Editing a nanobody against an ariadne-1-like protein

The target is a potential E3 ubiquitin-protein ligase, ariadne-1-like, from Endopterygota, and our sequence may cover just one domain of it. The site is almost entirely helical, with charged and polar side chains set among greasy ones. All structures and outcomes here are computed rather than measured, so real binding may differ.

The target sequence: SLFFIFFRYIFKKAVDILCSCRQTLMYTYVFAYYVKKNNQSVIFEDNQKDLESATECLSEYLERDITSENLADIKQKVQDKYRYCDSRRKVLLEHVHEGYEKEWWDYKE

The starting binder, a nanobody of 122 residues: EVQLQASGGGLVQAGGSLRLSCAASGSVFHIGGMAWYRQSPGKERELVAKSKYMKTSYADSVKGRFTISNDAAKNTVDLQMNSLKPEDTAVYYCNARVYYRAGGYYYAADVWGQGTQVTVSS

Numbering runs sequentially along each chain and follows no antibody scheme. The binder's CDR3 lies along target residues Q40, I43, D46, H95, E98, K102 and W104. Its CDR2 meets the target from K49 to A54 and at Y84, while CDR1 rests against target R88. Each round edits the incumbent, the best binder so far, and is judged against it.

1. Is the predicted binding of R97Y+G104Y stronger or weaker? Weaker. In CDR3, binder R97 forms a salt bridge with target D46, whereas the neutral tyrosine finds no lasting partner. Binder Y104 hydrogen-bonds to the backbone of target K102 and lies against K102 and W104, but binder Y106 and A108 come away from target I43. Either the lost charge pair or the added bulk could be responsible.

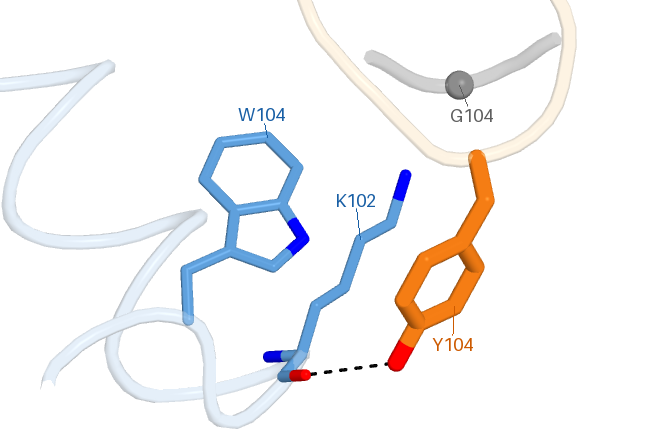
G104Y beside target K102 and W104, with the old side chain gray, the new one orange and target residues blue. Dashes in these pictures mark polar contacts in a single prediction; a bond that most other predictions lack is treated as absent in the text.

2. Should we expect Y99V+A108L to weaken or strengthen binding? Neither; it holds about steady. Binder Y99 in CDR3 touches target I43 and D46 and hydrogen-bonds to D46. Valine, short and without a hydroxyl, keeps only I43, which binder L108 also touches, as the alanine does. That hydrogen bond looks dispensable in this pairing, but with nothing gained the incumbent stays.

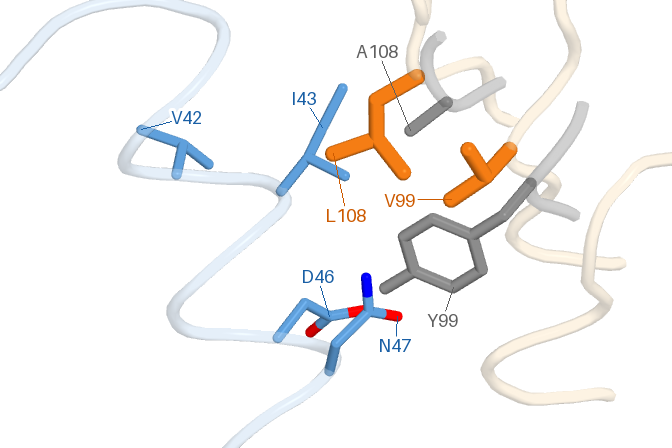
Y99V+A108L near target I43, D46 and N47.

3. True or false: Y105W+Y106S changes predicted binding very little. False; it deteriorates sharply. In the incumbent's CDR3, Y105 leans on target W104, while Y106 covers target I43, H95 and W104 and bonds through its backbone to Q40. The variant cannot be placed reliably, so we have no new contacts to read. Serine may leave too much surface uncovered, though the larger tryptophan could also contribute.

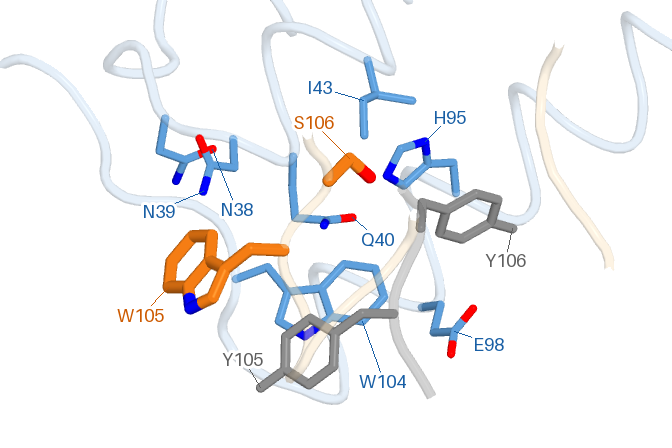
Y105W+Y106S laid onto the incumbent's pose, near target Q40, I43, H95 and W104.

4. Which word suits the modelled binding of F29E+Y53W, stronger or weaker? Weaker, by a wide margin. Binder F29 in CDR1 only grazes target N47, R88 and V91. Binder Y53 in CDR2 lies against target K49 and D50, with a backbone hydrogen bond to target S53. No convincing complex emerges for the variant. A new charge near greasy V91 and an oversized ring in CDR2 are both plausible causes.

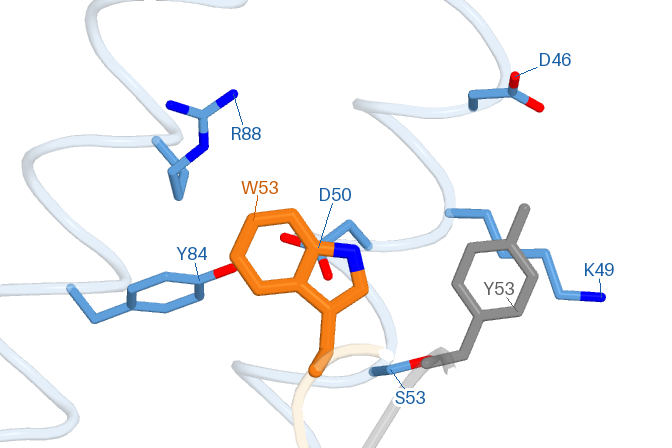
Y53W laid onto the incumbent's pose, near target K49, D50 and S53.

5. Does F29V+Y53S weaken or strengthen binding in the prediction? Neither; it is about level. Binder V29 makes no persistent contact, while the binder's new serine gives up target K49 but hydrogen-bonds to D50 and touches target S53. The neighbors rearrange: binder M54 leaves target S53 and A54 for D80, and binder H30 bonds to target N47. Apparently polar contacts can compensate for losing these rings. The incumbent remains.

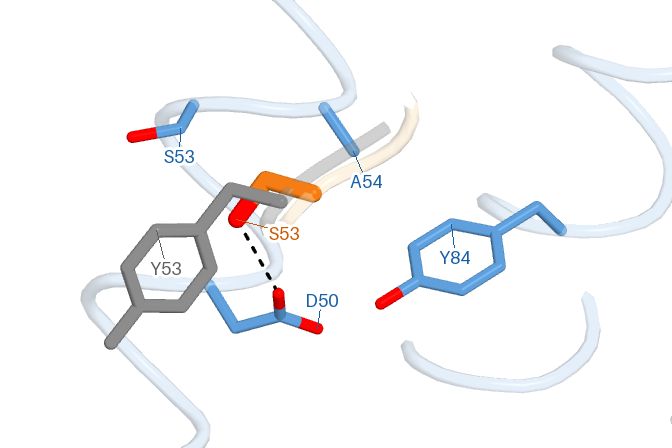
Y53S with the old binder laid onto the new pose, near target D50, S53 and A54.

6. True or false: Y106L leaves expected binding nearly unchanged. False; it worsens. Like the tyrosine, binder L106 touches target I43, H95 and W104 and keeps the backbone bond to Q40, so the contacts do not explain the decline. Since this edit comes alone, we can infer that a greasy side chain is not enough here. Tyrosine's greater reach or polar tip may matter.

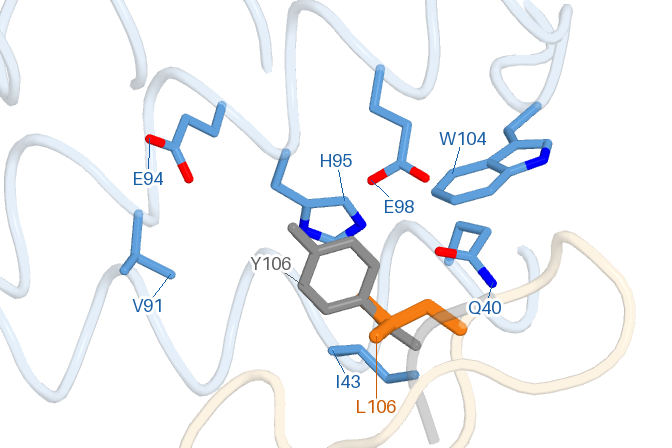
Y106L among target Q40, I43, H95 and W104.

7. Is Y105L+A108V predicted to bind more strongly or more weakly? More weakly. Binder L105 still meets target W104, though without a ring or a polar group, and the branched V108 merely brushes target I43, where alanine sits snugly. Binder Y99 also loses I43, and binder Y53 loses its backbone bond to target S53. The fit may be loosening at several points, but we cannot say which edit does it.

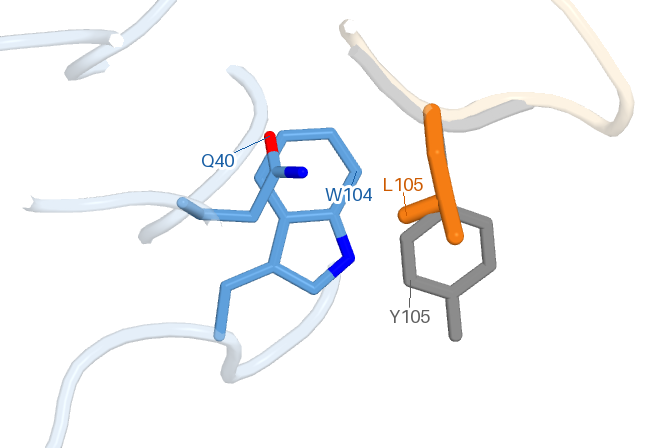
Y105L beside target Q40 and W104.

8. What should R101H+Y106E do to modelled binding, weaken it or strengthen it? Weaken it greatly. Binder R101 in CDR3 makes a salt bridge with target E98, while sitting near the like charge of K102. The variant has no dependable pose. Histidine is shorter and mostly neutral, and glutamate replaces the ring at 106 with a negative charge, so together they plausibly turn attraction to E98 into repulsion.

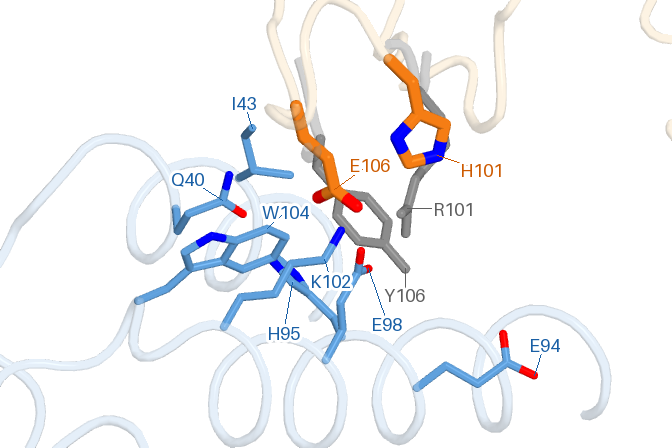
R101H+Y106E near target H95, E98, K102 and W104.

9. True or false: R101Q makes little difference to predicted binding. False; binding falls off. Binder Q101 still reaches target E98, but a neutral hydrogen bond replaces the salt bridge. Removing the positive charge should ease any repulsion from target K102, and binder F29 and H30 gain hydrogen bonds to target R88, yet neither makes up the loss. This single edit suggests that the charge opposite E98 is valuable.

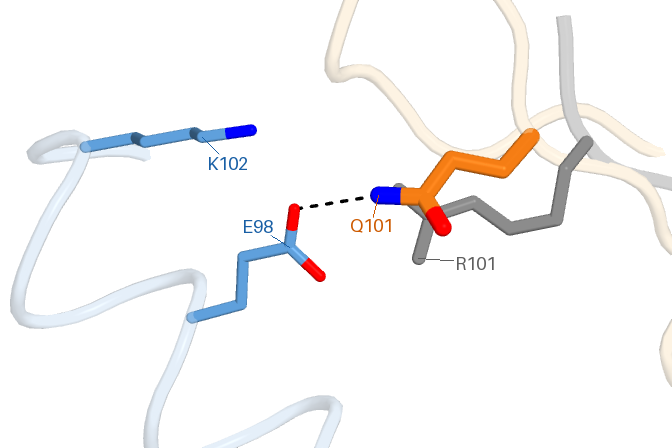
R101Q beside target E98 and K102.

10. Stronger or weaker: what is the forecast for Y99R+Y106P? Much weaker. Both binder tyrosines contact target I43 in the incumbent, and without them the variant finds no trustworthy placement. Proline constrains the backbone and lacks an amide hydrogen, which could disturb the bond to target Q40, and it cannot span H95 and W104 as a long side chain can. The arginine's share is unknown.

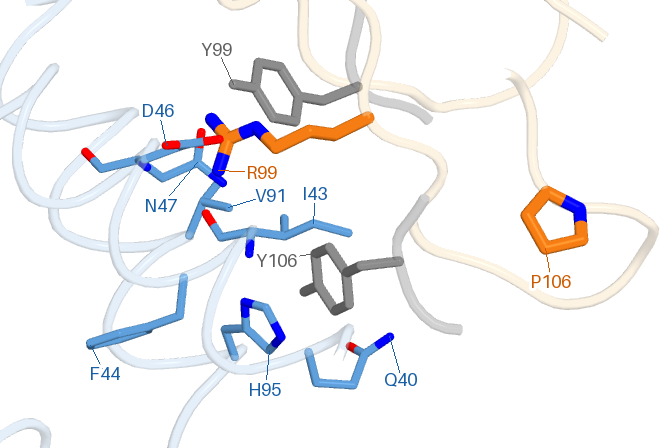
Y99R+Y106P laid onto the incumbent's pose, near target Q40, I43, D46 and H95.

11. Is G104S+Y106F expected to weaken or strengthen binding? To weaken it. Binder S104 touches target K102 but lacks the glycine's backbone hydrogen bond to it. Binder F106 retains target Q40, H95 and W104 and lets go of I43. The loop may prefer glycine's flexibility, or it may miss the tyrosine hydroxyl; this pair cannot tell us which.

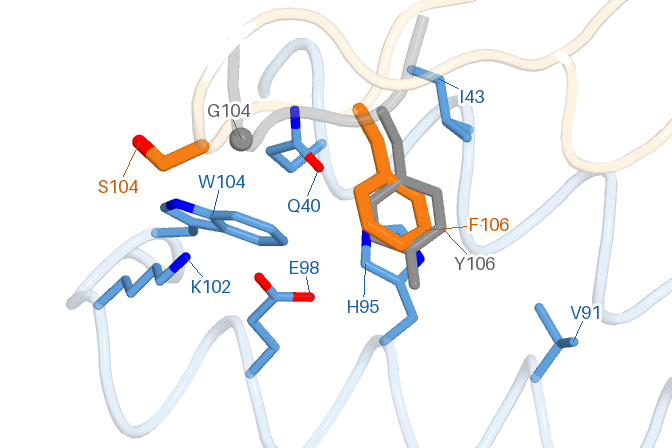
G104S+Y106F near target Q40, H95, K102 and W104.

12. True or false: H30R+Y53F barely shifts predicted binding. True. In CDR1, H30 rests on target R88, whereas arginine turns to a salt bridge with target D50 and a hydrogen bond with N47. Binder F53 keeps target K49 and D50 but drops the backbone bond to target S53. Binder M54 loses target S53 and Y84, and binder R97 loses its bridge to D46. Gains and losses seem to cancel, and the incumbent stands.

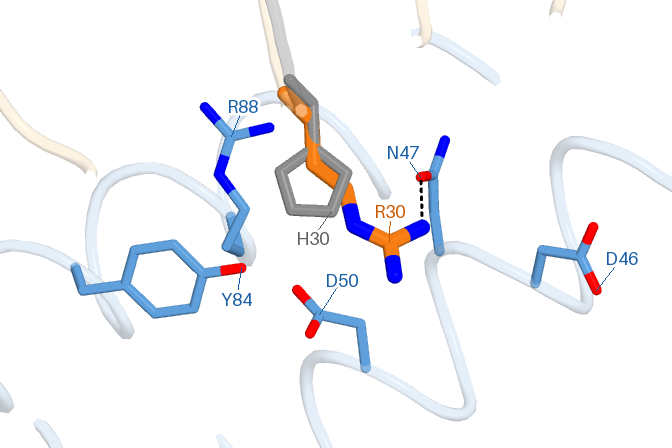
H30R near target N47, D50 and R88.

13. Does F29I+Y53F come out as a stronger or a weaker binder in the model? Weaker. Binder I29 sits against target V91 and bonds through its backbone to R88, where phenylalanine makes only glancing contact. Binder F53 again holds target K49 and D50 without the bond to target S53, which binder M54 also leaves. The CDR2 losses may outweigh the CDR1 gains, though round 12 absorbs similar losses.

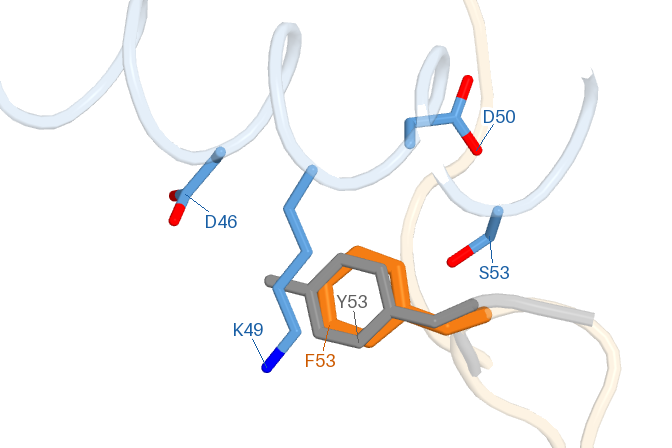
Y53F near target D46, K49, D50 and S53.

14. Would Y105E+Y106R weaken or strengthen predicted binding? Strengthen it, and this pair becomes the incumbent. Binder E105 stays against target W104 and adds hydrogen bonds to it and to Q40. Binder R106 gives up target I43 but keeps H95 and W104, bonds through its backbone to N39 as well as Q40, and forms a salt bridge with E98. Arginine's long stem can cover rings while its tip pairs with an acid, which may be what the other replacements at 106 lack. Still, the two edits share the credit.

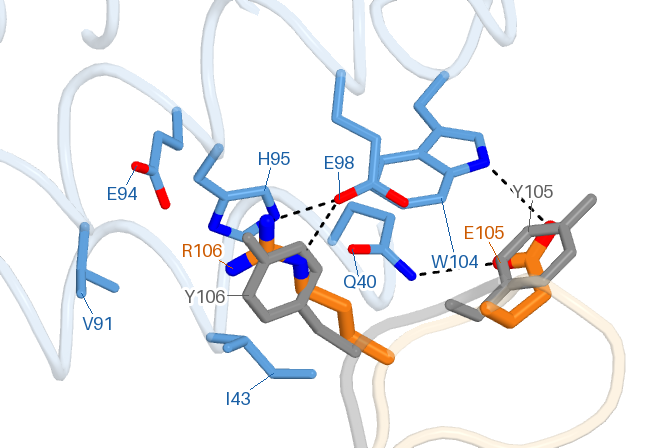
Y105E+Y106R among target Q40, H95, E98 and W104.

15. True or false: Y99Q has almost no effect on modelled binding. False; it improves, and the edit is carried forward. Binder Q99 touches target I43 as the tyrosine does, but its hydrogen bond goes to N47 instead of D46. Binder Y53 gains contact with D46, while binder R97 loses its salt bridge there. A flexible amide may suit N47, and that bridge is evidently not essential in this setting.

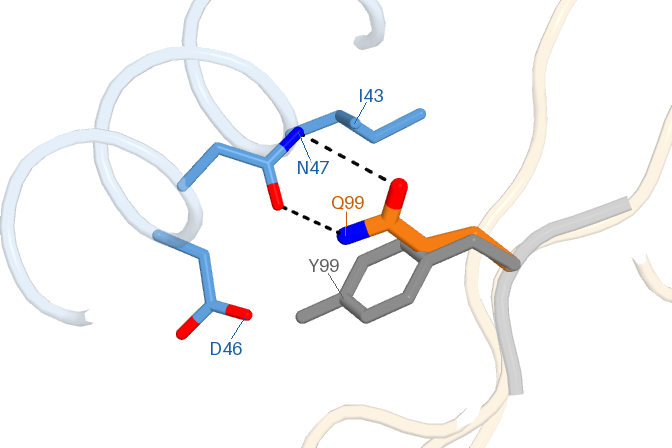
Y99Q near target I43, D46 and N47.

16. Is binding predicted to be stronger or weaker with H30G+A108S? Stronger, giving us a new incumbent. Binder H30 touches and hydrogen-bonds to target R88, which glycine scarcely reaches. Yet neighboring F29 now bonds through its backbone to R88 and settles on V91, and framework residue A72 regains target Y84. Binder S108 closes on target I43 as Q99 leaves it. Glycine may let CDR1 seat better, although the serine could matter as much.

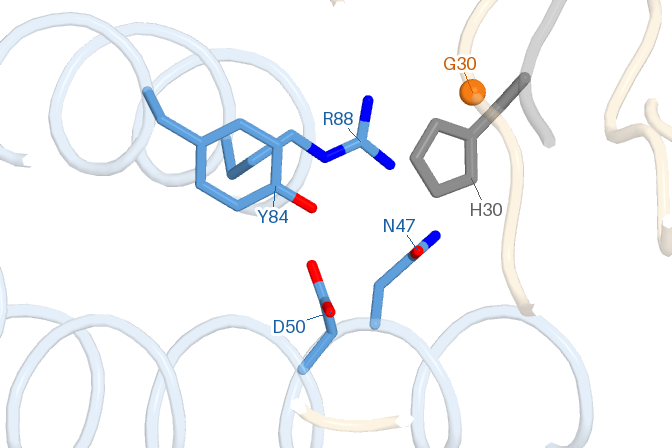
H30G near target N47, Y84 and R88.

17. Does Q99Y+A102S weaken or strengthen the binding we expect? Neither; it stays much the same, and the incumbent is kept. Binder Q99 by now hydrogen-bonds to target N47 and R88. Tyrosine instead lies against I43 and N47 and bonds to D46, while binder S108 loses I43. Neither alanine nor serine at binder position 102 holds a stable contact, so this looks like an even trade at 99.

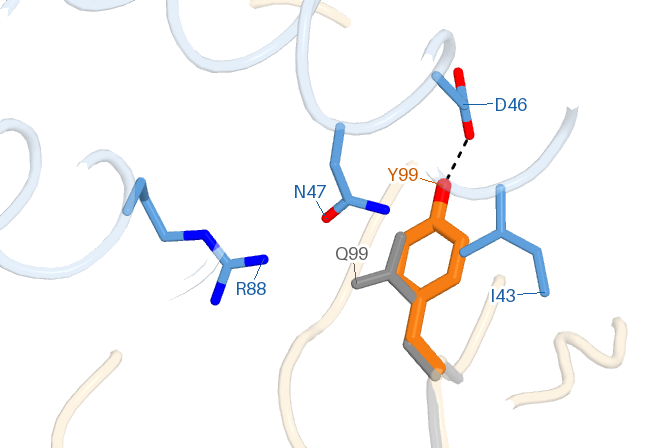
Q99Y near target I43, D46, N47 and R88.

18. True or false: Q99Y alone changes predicted binding very little. True, so glutamine stays. Binder Y99 exchanges the hydrogen bonds to target N47 and R88 for close contact with I43 and N47. The advantage glutamine shows in round 15 does not reappear once G30 and S108 are present, which suggests that the value of this position depends on its surroundings.

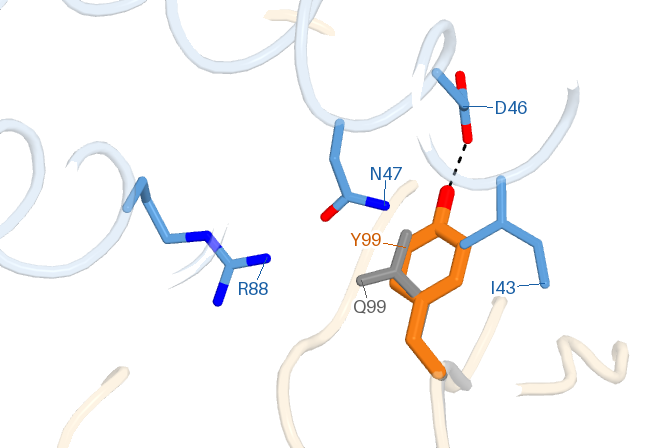
Q99Y on its own, near target I43, D46, N47 and R88.

The best design overall comes from round 16 and carries H30G+Y99Q+Y105E+Y106R+A108S. It is predicted to bind far better than the start, with a confidently modelled interface.

Its sequence: EVQLQASGGGLVQAGGSLRLSCAASGSVFGIGGMAWYRQSPGKERELVAKSKYMKTSYADSVKGRFTISNDAAKNTVDLQMNSLKPEDTAVYYCNARVQYRAGGERYSADVWGQGTQVTVSS

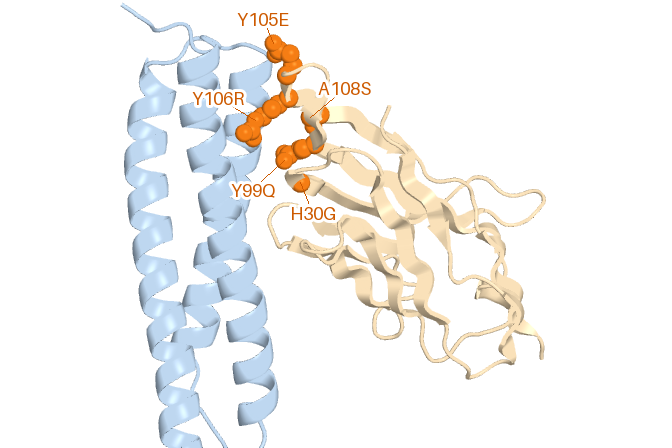
The whole final complex, with the target pale blue, the binder pale orange and the side chains that differ from the start as orange spheres.

So what does this target want from a binder? Above all, the predictions favor a CDR3 matched to the patch around target Q40, H95, E98 and W104. That means arginine at 101 facing E98, glycine at 104 with its backbone bonded to target K102, and glutamate at 105 together with arginine at 106, combining hydrogen bonds, ring coverage and charge pairing. Binder position 99 accepts either glutamine or tyrosine near target N47, and a small serine at 108 fits against target I43.

Elsewhere, the predictions favor keeping binder Y53 against target D46, K49, D50 and S53, with binder M54 and A72 on target Y84. In CDR1, glycine at 30 accompanies a closer fit of F29 to target R88 and V91. They argue against neutralizing binder position 101 or putting leucine at 106, each tested alone. More tentatively, because the evidence comes from paired edits, they disfavor serine, proline, glutamate or phenylalanine at 106, tyrosine or serine at 104, and glutamate at 29 combined with tryptophan at 53.